Client: The target is an anti-sigma factor antagonist from Bacteroidales: MEIEILKEDNKLRIIPKGRLDTSAATEFDSKVASAGEKIDTDVEIDCHELEYISSSGLRSFISILKKARENDKKVTVNGLTPQLKSIFDMTGFSKLFNI

The starting antibody Fv, numbered sequentially along each chain, is: VH: DVHLQESGPGLVKPSQSLSLTCYVTGYSITNRASWTWIRQFPGNKLEWMGYILYIGDTFYNPSLKNRISITRDTSKNQFFLKLNSVTAEDTASYYCAAELFPLKVGMAYWGQGTTLTVSS VL: QIVLTQSPAIMSASPGEKVTLTCSASSTVSTSLLYWYQQKPGSSPKLWIYSASNLASGVPARFSGSGSGTSYSLTISSLEAEDGASYFCHQTSNGLETFGGGTKLEIK

Structure prediction before any mutation:
Amino acid sequence: MEIEILKEDNKLRIIPKGRLDTSAATEFDSKVASAGEKIDTDVEIDCHELEYISSSGLRSFISILKKARENDKKVTVNGLTPQLKSIFDMTGFSKLFNI
Amino acid sequence: DVHLQESGPGLVKPSQSLSLTCYVTGYSITNRASWTWIRQFPGNKLEWMGYILYIGDTFYNPSLKNRISITRDTSKNQFFLKLNSVTAEDTASYYCAAELFPLKVGMAYWGQGTTLTVSS
Amino acid sequence: QIVLTQSPAIMSASPGEKVTLTCSASSTVSTSLLYWYQQKPGSSPKLWIYSASNLASGVPARFSGSGSGTSYSLTISSLEAEDGASYFCHQTSNGLETFGGGTKLEIK
Repeated sequence: MEIEILKEDNKLRIIPKGRLDTSAATEFDSKVASAGEKIDTDVEIDCHELEYISSSGLRSFISILKKARENDKKVTVNGLTPQLKSIFDMTGFSKLFNI
Repeated sequence: DVHLQESGPGLVKPSQSLSLTCYVTGYSITNRASWTWIRQFPGNKLEWMGYILYIGDTFYNPSLKNRISITRDTSKNQFFLKLNSVTAEDTASYYCAAELFPLKVGMAYWGQGTTLTVSS
Repeated sequence: QIVLTQSPAIMSASPGEKVTLTCSASSTVSTSLLYWYQQKPGSSPKLWIYSASNLASGVPARFSGSGSGTSYSLTISSLEAEDGASYFCHQTSNGLETFGGGTKLEIK
């Protein structure tokens, strides 16, 4: 699991790559926290290289959204494969991430 | 068939907390859905208050963030609203409602509503 | 929070007329996150239109929804007496939900 985080003046871009399973979700959360103590910009989660997401990975996305909402910031998820998009639809998370 | 029913005290004094229960039948509140509280003021304005997701995470209207708590009891298939430090401005009809995520069609299930008055 | 504005607050029309109700958003709302509810006096709101244009179960075909971005509408092609109600638009962007102020449609 590889995670790229790009911090820009008015945007935080998070790029998970490969499989966001239970153990990878812990590393993902740690790297997002290391990018800043709070989310004070809009966030883009770029999923073009994401192959799989677990329940723990979905909760990691929810955690990001809740932190961004503390500062009235938006979170956008893009680049989901059709299979992953179906998971977001079935779980109701499409509603949360404007998909 | 999913059915929701609100229950509460009807009258609450200013500065106290209001507490409401939503009784859910025909569907487990741990199944994929959002479990929502909405209120309607005199004059018919609707306000989304917040919801608790089937996974237990909560989302609140920022205007209520410091006063609202939504919780659940999965063993009783019930979810709850608590609103602290109420004033006359909190007088409204209170609804519980649900969106079932596999269906993706919005809040198709509503309780009948219960009126709550804040008065001295 | 996204503000939804519905004007006018009250609209009157006769049976057989075409009626269009409008909903303006303070910022862009995805069509998949835009809803309409119908409410009659003494009843709870009913889901009427979802994803901006899809009719909920049991909604008559004379109803339609359209729009994108910041401008949405609900149209009744030929008004019937039973359509007298309040209509609310609703959005759910980023899990932060808001309702419009509603339009009360009165039948002459």

Consultant: All structures and outcomes here are computed predictions, with no lab measurement behind them.

Client: What does heavy-chain Phe59→Ile / light-chain Ser93→Trp do?

Consultant: Phe59, in CDR-H2, rests against target Leu65, Lys66 and Leu96; Ser93, in CDR-L3, grazes target Asn98. The pair is favored by the calculation and becomes the working design. Ile59 makes only faint contact while Trp93 lies against Asn98, so the broad indole ring may supply the gain.

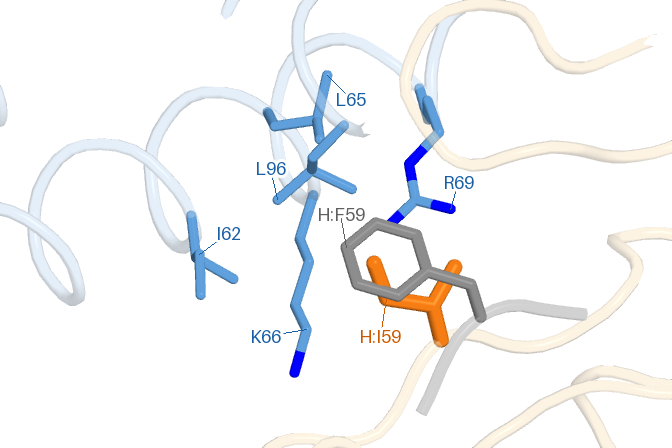
Heavy-chain Phe59→Ile near target Leu65, Lys66 and Leu96, with the old side chain gray, the new orange and the target blue. The close-ups each come from a single predicted structure, whose polar contacts are dashed; the text counts only contacts that most of the models share.

Client: And heavy-chain Ile59→Phe / Phe101→Tyr?

Consultant: Ile59 skims target Lys66, Arg69 and Leu96, and Phe101, in CDR-H3, meets target Thr91 and Gly92. Predicted affinity is higher, and both substitutions are kept. Phe59 regains its contacts, whereas Tyr101 only brushes target Met90. The restored ring plausibly helps, though neither change is isolated.

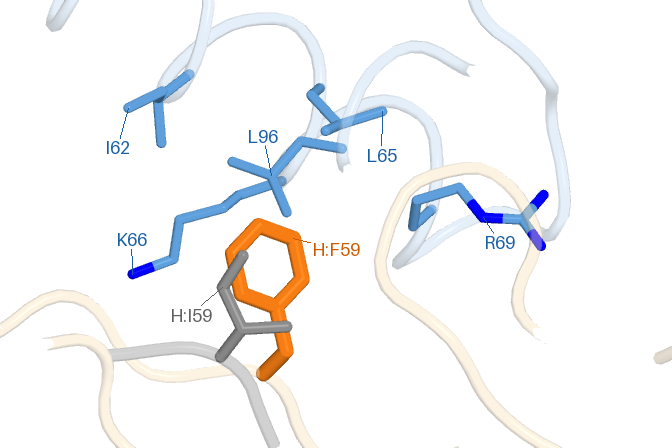
Heavy-chain Ile59→Phe among target Leu65, Lys66 and Leu96.

Client: What about light-chain Trp93→Ser / Asn94→Glu?

Consultant: Trp93 covers target Lys74 and Asn98. Asn94 touches target Leu65 and Arg69 and hydrogen-bonds to Arg69, Asn98 and the backbone of Val75 and Leu96. This scores below the working design. Glu94 forms a salt bridge with Lys74, which apparently cannot repay the lost ring and the lost bonds to Val75 and Leu96.

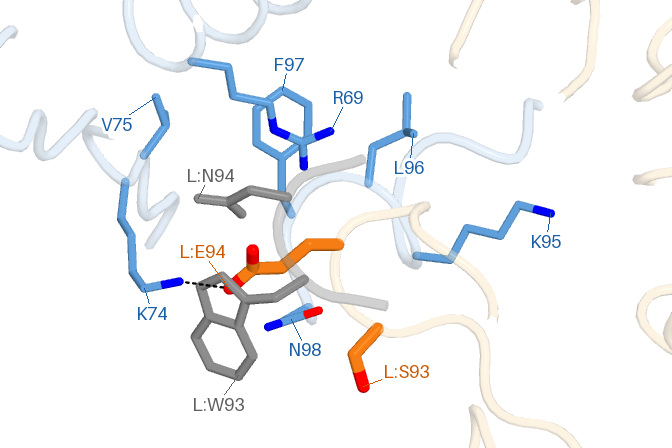
Light-chain Trp93→Ser / Asn94→Glu beside target Arg69, Lys74 and Asn98.

Client: Light-chain Asn94→Asp alone?

Consultant: That replaces the amide bonded to the target backbone at Val75 and Leu96. It is strongly disfavored by the calculation. Asp94 still bonds to target Arg69 and Asn98, but those two backbone links vanish, probably because a carboxylate cannot donate hydrogen bonds as an amide does.

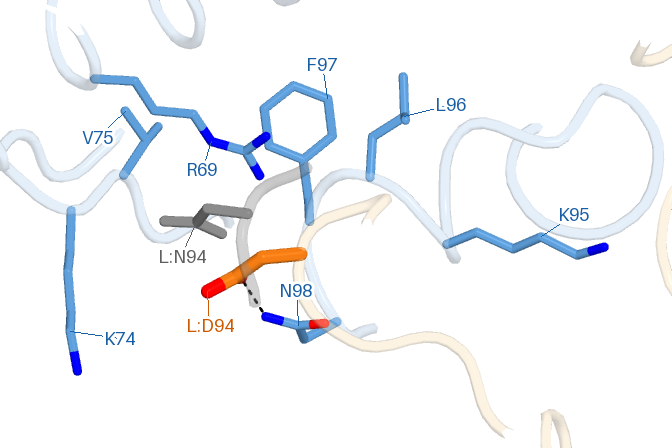
Light-chain Asn94→Asp near target Val75, Leu96 and Asn98.

Client: Light-chain Trp93→Ser / Asn94→Gln?

Consultant: The ring on target Lys74 and Asn98 goes, and the amide beside Val75 lengthens. This is expected to be a much weaker binder. Gln94 reaches the Val75 backbone but loses Arg69 and Leu96. Length may matter, although losing Trp93 confounds the comparison.

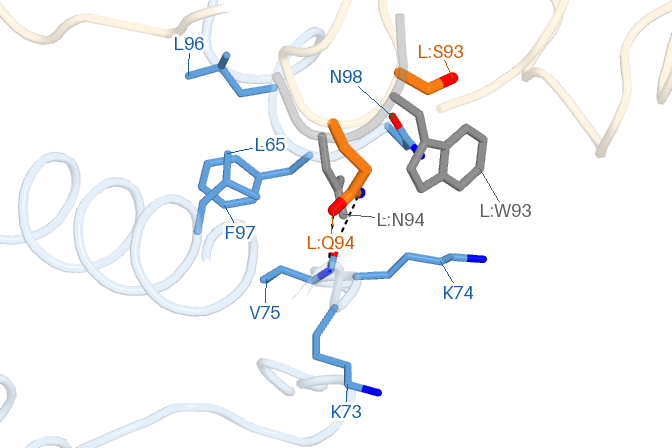
Light-chain Trp93→Ser / Asn94→Gln near target Lys74, Val75 and Asn98.

Client: Heavy-chain Arg32→Tyr / Phe59→Tyr?

Consultant: Arg32, in CDR-H1, bonds to the target Met90 backbone, and Phe59 contacts target Leu65, Lys66 and Leu96. Predicted affinity is far lower. Tyr32 lies against Met90 and Thr91, while Tyr59 trades Leu65 for Arg69. Its hydroxyl may suit this greasy patch poorly, but either substitution could be responsible.

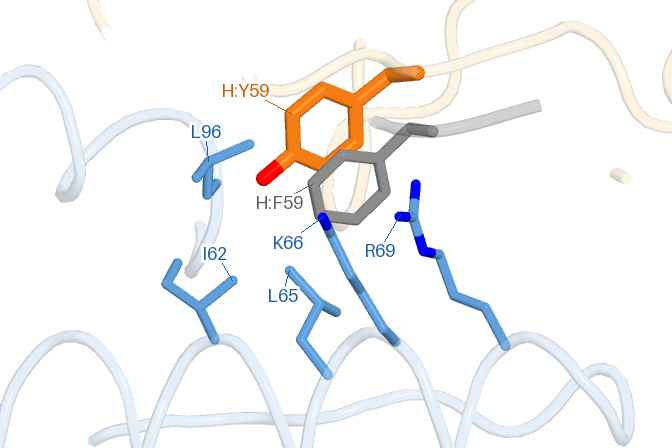
Heavy-chain Phe59→Tyr near target Lys66, Arg69 and Leu96.

Client: Heavy-chain Leu53→Lys / light-chain Asn94→Tyr?

Consultant: Leu53, in CDR-H2, touches target Leu96; Asn94 holds its hydrogen-bond network. The variant scores far below the working design. It has no reliable modelled placement, so new contacts cannot be read. A charge beside leucine and a bulky ring replacing the amide are both suspects.

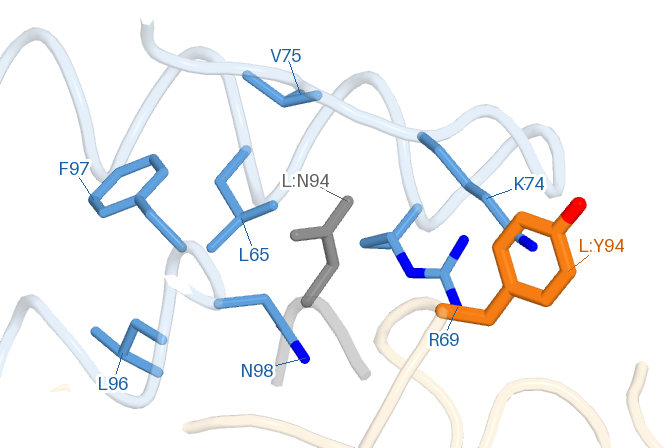
Light-chain Asn94→Tyr, overlaid on the earlier design's pose, near target Arg69, Val75 and Asn98.

Client: Heavy-chain Asp57→Val?

Consultant: Asp57, in CDR-H2, forms salt bridges with target Arg59 and Lys66 and touches Ile62. The substitution is predicted to boost binding and joins the working design. Val57 makes little contact itself, but heavy-chain Ile55 regains its hold on Arg59, and heavy-chain Thr58 adds a hydrogen bond to Lys66. The loop may settle better without the exposed salt bridges.

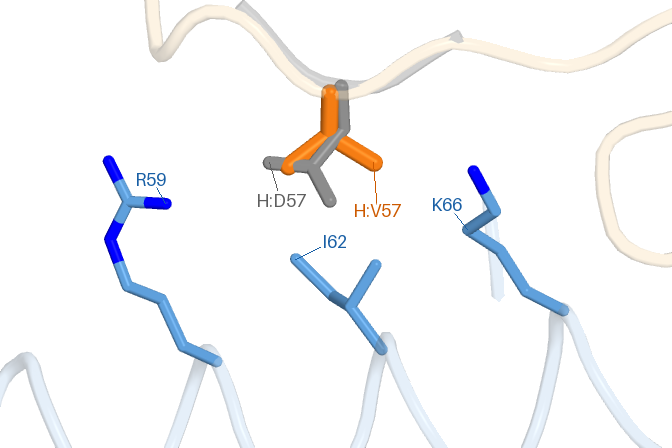
Heavy-chain Asp57→Val beside target Arg59, Ile62 and Lys66.

Client: Heavy-chain Glu99→Trp / Leu103→Met?

Consultant: In CDR-H3, Glu99 pairs with the charge of target Lys95, and Leu103 touches target Gly92. Predicted affinity is about unchanged, so neither is adopted. Trp99 lies along Lys95 and heavy-chain Tyr101 bonds to it, perhaps offsetting the lost salt bridge. Met103 finds no lasting contact.

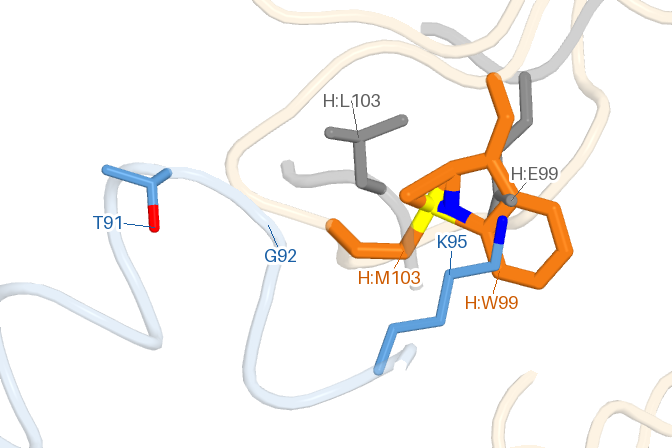
Heavy-chain Glu99→Trp / Leu103→Met near target Gly92 and Lys95.

Client: Heavy-chain Val57→Asp / light-chain Asn94→Tyr?

Consultant: Val57 grazes target Arg59, Ile62 and Lys66; Asn94 bonds to target Arg69, Val75 and Asn98. The calculation strongly disfavors the pair. Asp57 restores its salt bridges, and Tyr94 spreads over Lys74, Val75, Phe97 and Asn98 without the Val75 bond. Both probably cost something, since Asp57 already scored below valine.

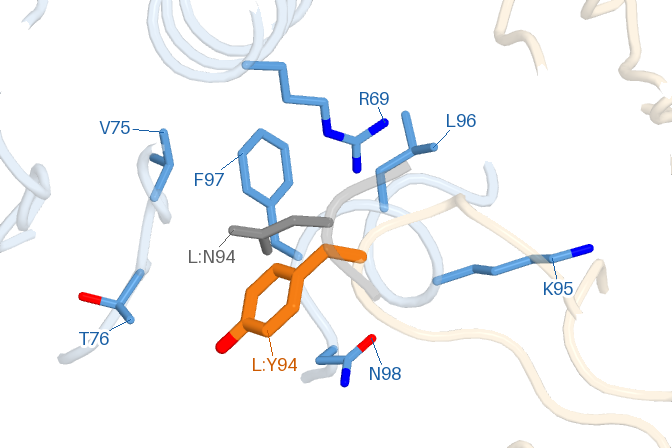
Light-chain Asn94→Tyr near target Val75, Phe97 and Asn98.

Client: Heavy-chain Phe59→Arg / light-chain Thr92→Asn?

Consultant: Phe59 now nestles among target Ile62, Leu65, Lys66 and Leu96. Thr92, in CDR-L3, touches target Lys95 and bonds through its backbone to Asn98. The pair is predicted to diminish binding greatly. The pose shifts, Asn92 retains little contact, and the new arginine sits near target Arg69, where like charges probably repel.

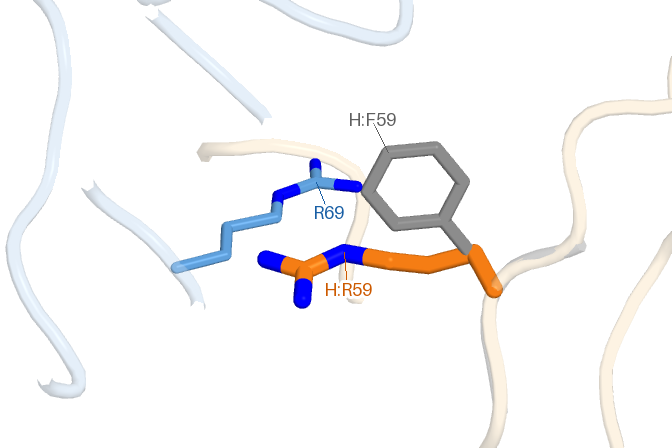
Heavy-chain Phe59→Arg near target Arg69, with the old binder overlaid on the new pose.

Client: Heavy-chain Phe59→Ile / light-chain Asn94→Met?

Consultant: These replace the ring on the target's Leu65 patch and the amide bonded to its Val75. A far weaker binder is expected. Ile59 keeps only target Leu96, and Met94 touches Lys74, Val75 and Asn98 without side-chain hydrogen bonds. Both sites seem to lose grip.

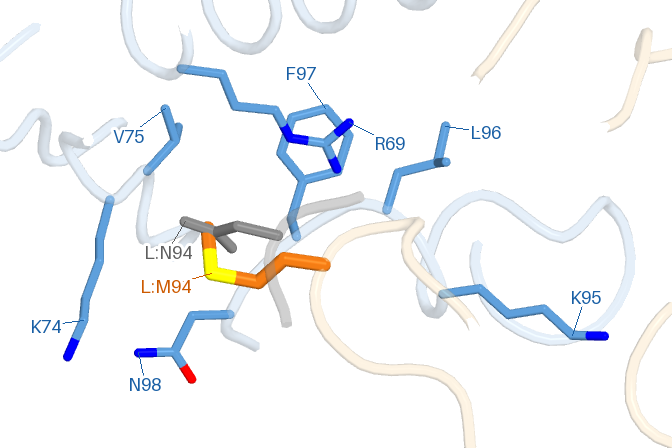
Light-chain Asn94→Met near target Lys74, Val75 and Asn98.

Client: Heavy-chain Phe59→Met / light-chain Gly95→Asp?

Consultant: Phe59 covers that same patch, and Gly95, in CDR-L3, sits lightly against target Leu96. This scores far lower. The binder shifts, leaving Met59 on target Arg69 and the Asp95 backbone bonded to Asn98. Losing the ring or crowding the glycine site could explain it.

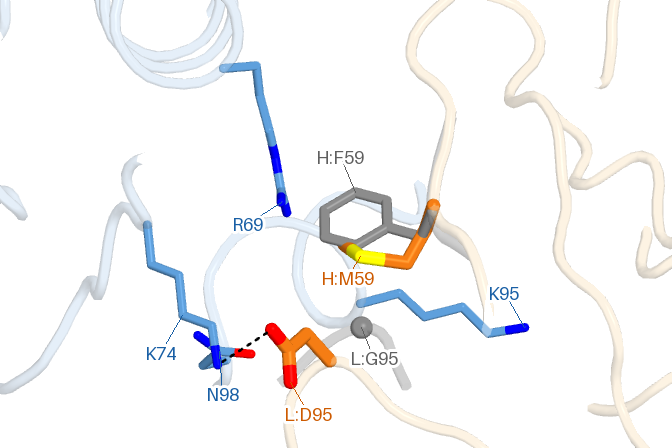
Heavy-chain Phe59→Met / light-chain Gly95→Asp near target Arg69 and Asn98, with the old binder overlaid on the new pose.

Client: Heavy-chain Val57→Ala / light-chain Asn94→Trp?

Consultant: Val57 skirts target Ile62, while Asn94 links target Arg69, Val75 and Asn98. Predicted affinity is much lower. Ala57 contacts Ile62, and Trp94 lies against Val75, Phe97 and Asn98. Given the other position 94 variants, the missing amide is the likelier cause.

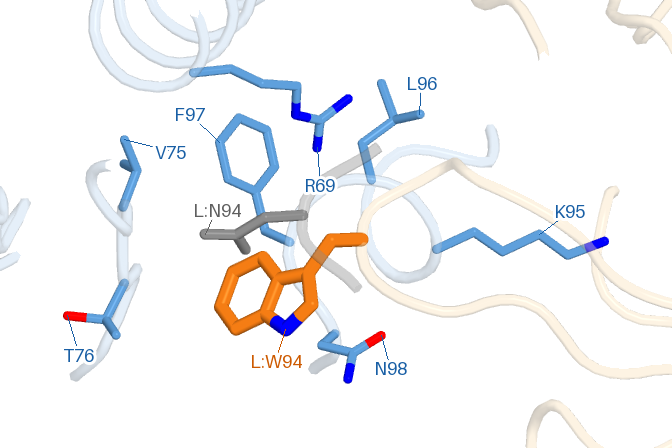
Light-chain Asn94→Trp near target Val75, Phe97 and Asn98.

Client: Heavy-chain Leu103→Phe?

Consultant: Leu103 rests on target Gly92. The variant scores level with the working design, and leucine stays. Phe103 makes the same contact, so the larger ring apparently finds nothing more to use.

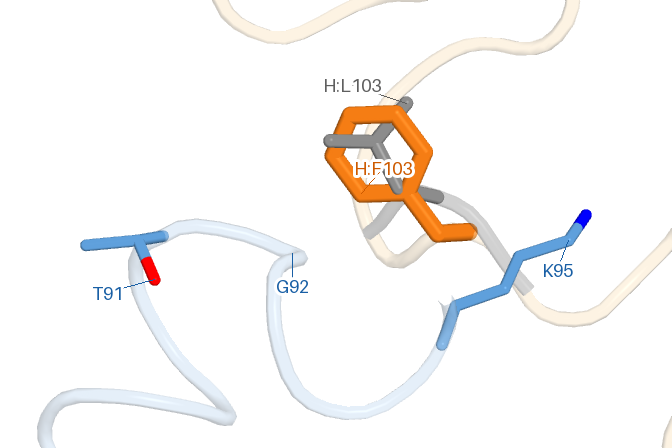
Heavy-chain Leu103→Phe beside target Gly92.

Client: Heavy-chain Arg32→Val?

Consultant: Arg32 bonds to the target Met90 backbone. The calculation is essentially indifferent, and arginine remains. Val32 only brushes Met90 and Thr91, suggesting that the bond contributes little.

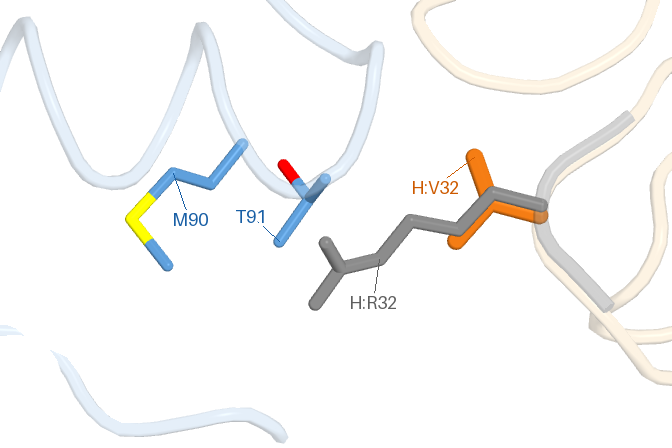
Heavy-chain Arg32→Val near target Met90 and Thr91.

Client: Heavy-chain Arg32→Ser / light-chain Trp93→Ser?

Consultant: These remove the bond to target Met90 and the ring over target Lys74 and Asn98. The pair is predicted to diminish binding. Ser32 grazes target Thr91, and the Ser93 backbone bonds to Arg69. Since valine could replace Arg32, losing Trp93 is the more probable cause.

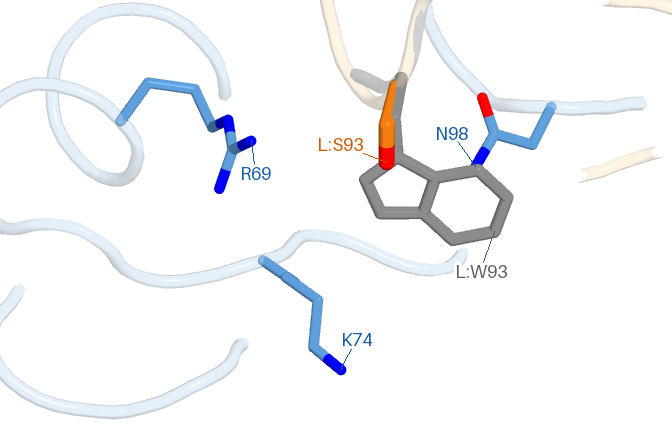
Light-chain Trp93→Ser near target Arg69, Lys74 and Asn98.

Client: Light-chain Gly95→Val?

Consultant: Gly95 makes only glancing contact with target Leu96. The variant is expected to be a much weaker binder. Val95 presses against target Leu65, Arg69 and Leu96, but light-chain Asn94 loses Leu65, and light-chain Ser30 and Tyr35 lose their bonds to target Asn98 and Lys95. The added bulk probably displaces its neighbors.

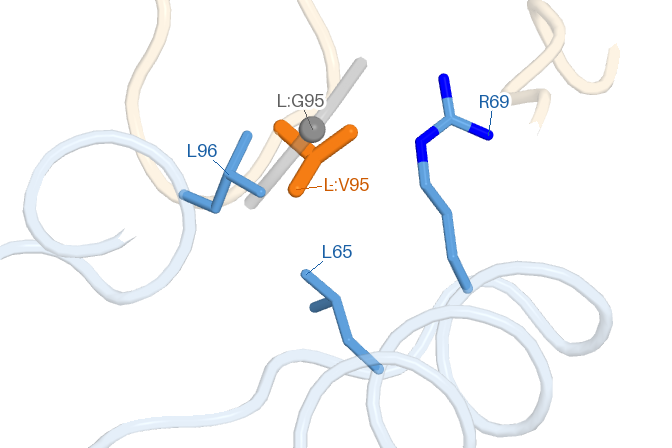
Light-chain Gly95→Val among target Leu65, Arg69 and Leu96.

Client: Which design is best overall?

Consultant: The working design from round eight, carrying heavy-chain Asp57→Val / Phe101→Tyr and light-chain Ser93→Trp. It scores far above the start, with a confidently predicted interface.

Its sequence is: VH: DVHLQESGPGLVKPSQSLSLTCYVTGYSITNRASWTWIRQFPGNKLEWMGYILYIGVTFYNPSLKNRISITRDTSKNQFFLKLNSVTAEDTASYYCAAELYPLKVGMAYWGQGTTLTVSS VL: QIVLTQSPAIMSASPGEKVTLTCSASSTVSTSLLYWYQQKPGSSPKLWIYSASNLASGVPARFSGSGSGTSYSLTISSLEAEDGASYFCHQTWNGLETFGGGTKLEIK

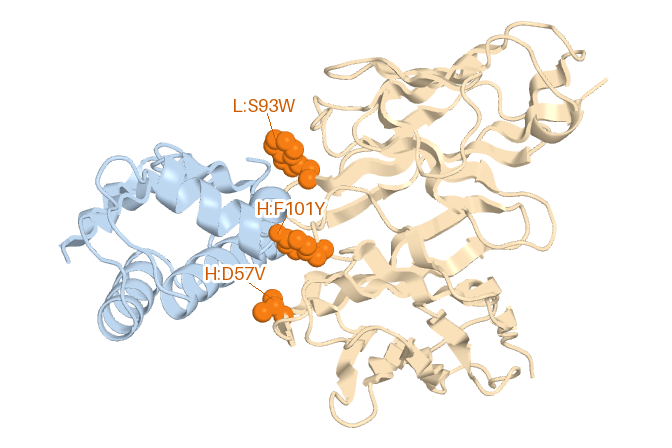
The final complex, with the target pale blue, the binder pale orange and side chains that differ from the start as orange spheres.

Client: So what does this target want?

Consultant: The predictions favor a precisely fitted light-chain CDR-L3: tryptophan at 93 over target Lys74 and Asn98, asparagine at 94 bonding to the Val75 backbone and Asn98, and glycine at 95. Every variant replacing Asn94 or Gly95 scores lower, though only Asn94→Asp and Gly95→Val appear alone.

On the heavy chain, they favor phenylalanine at 59 against target Ile62, Leu65, Lys66 and Leu96, on evidence from paired substitutions, and valine over aspartate at 57. Heavy-chain positions 32, 99 and 103 tolerate some change without predicted gain. Avoid bulk at light-chain 94 and 95, positive charge facing target Arg69, and assuming that a basic target residue needs an acidic partner.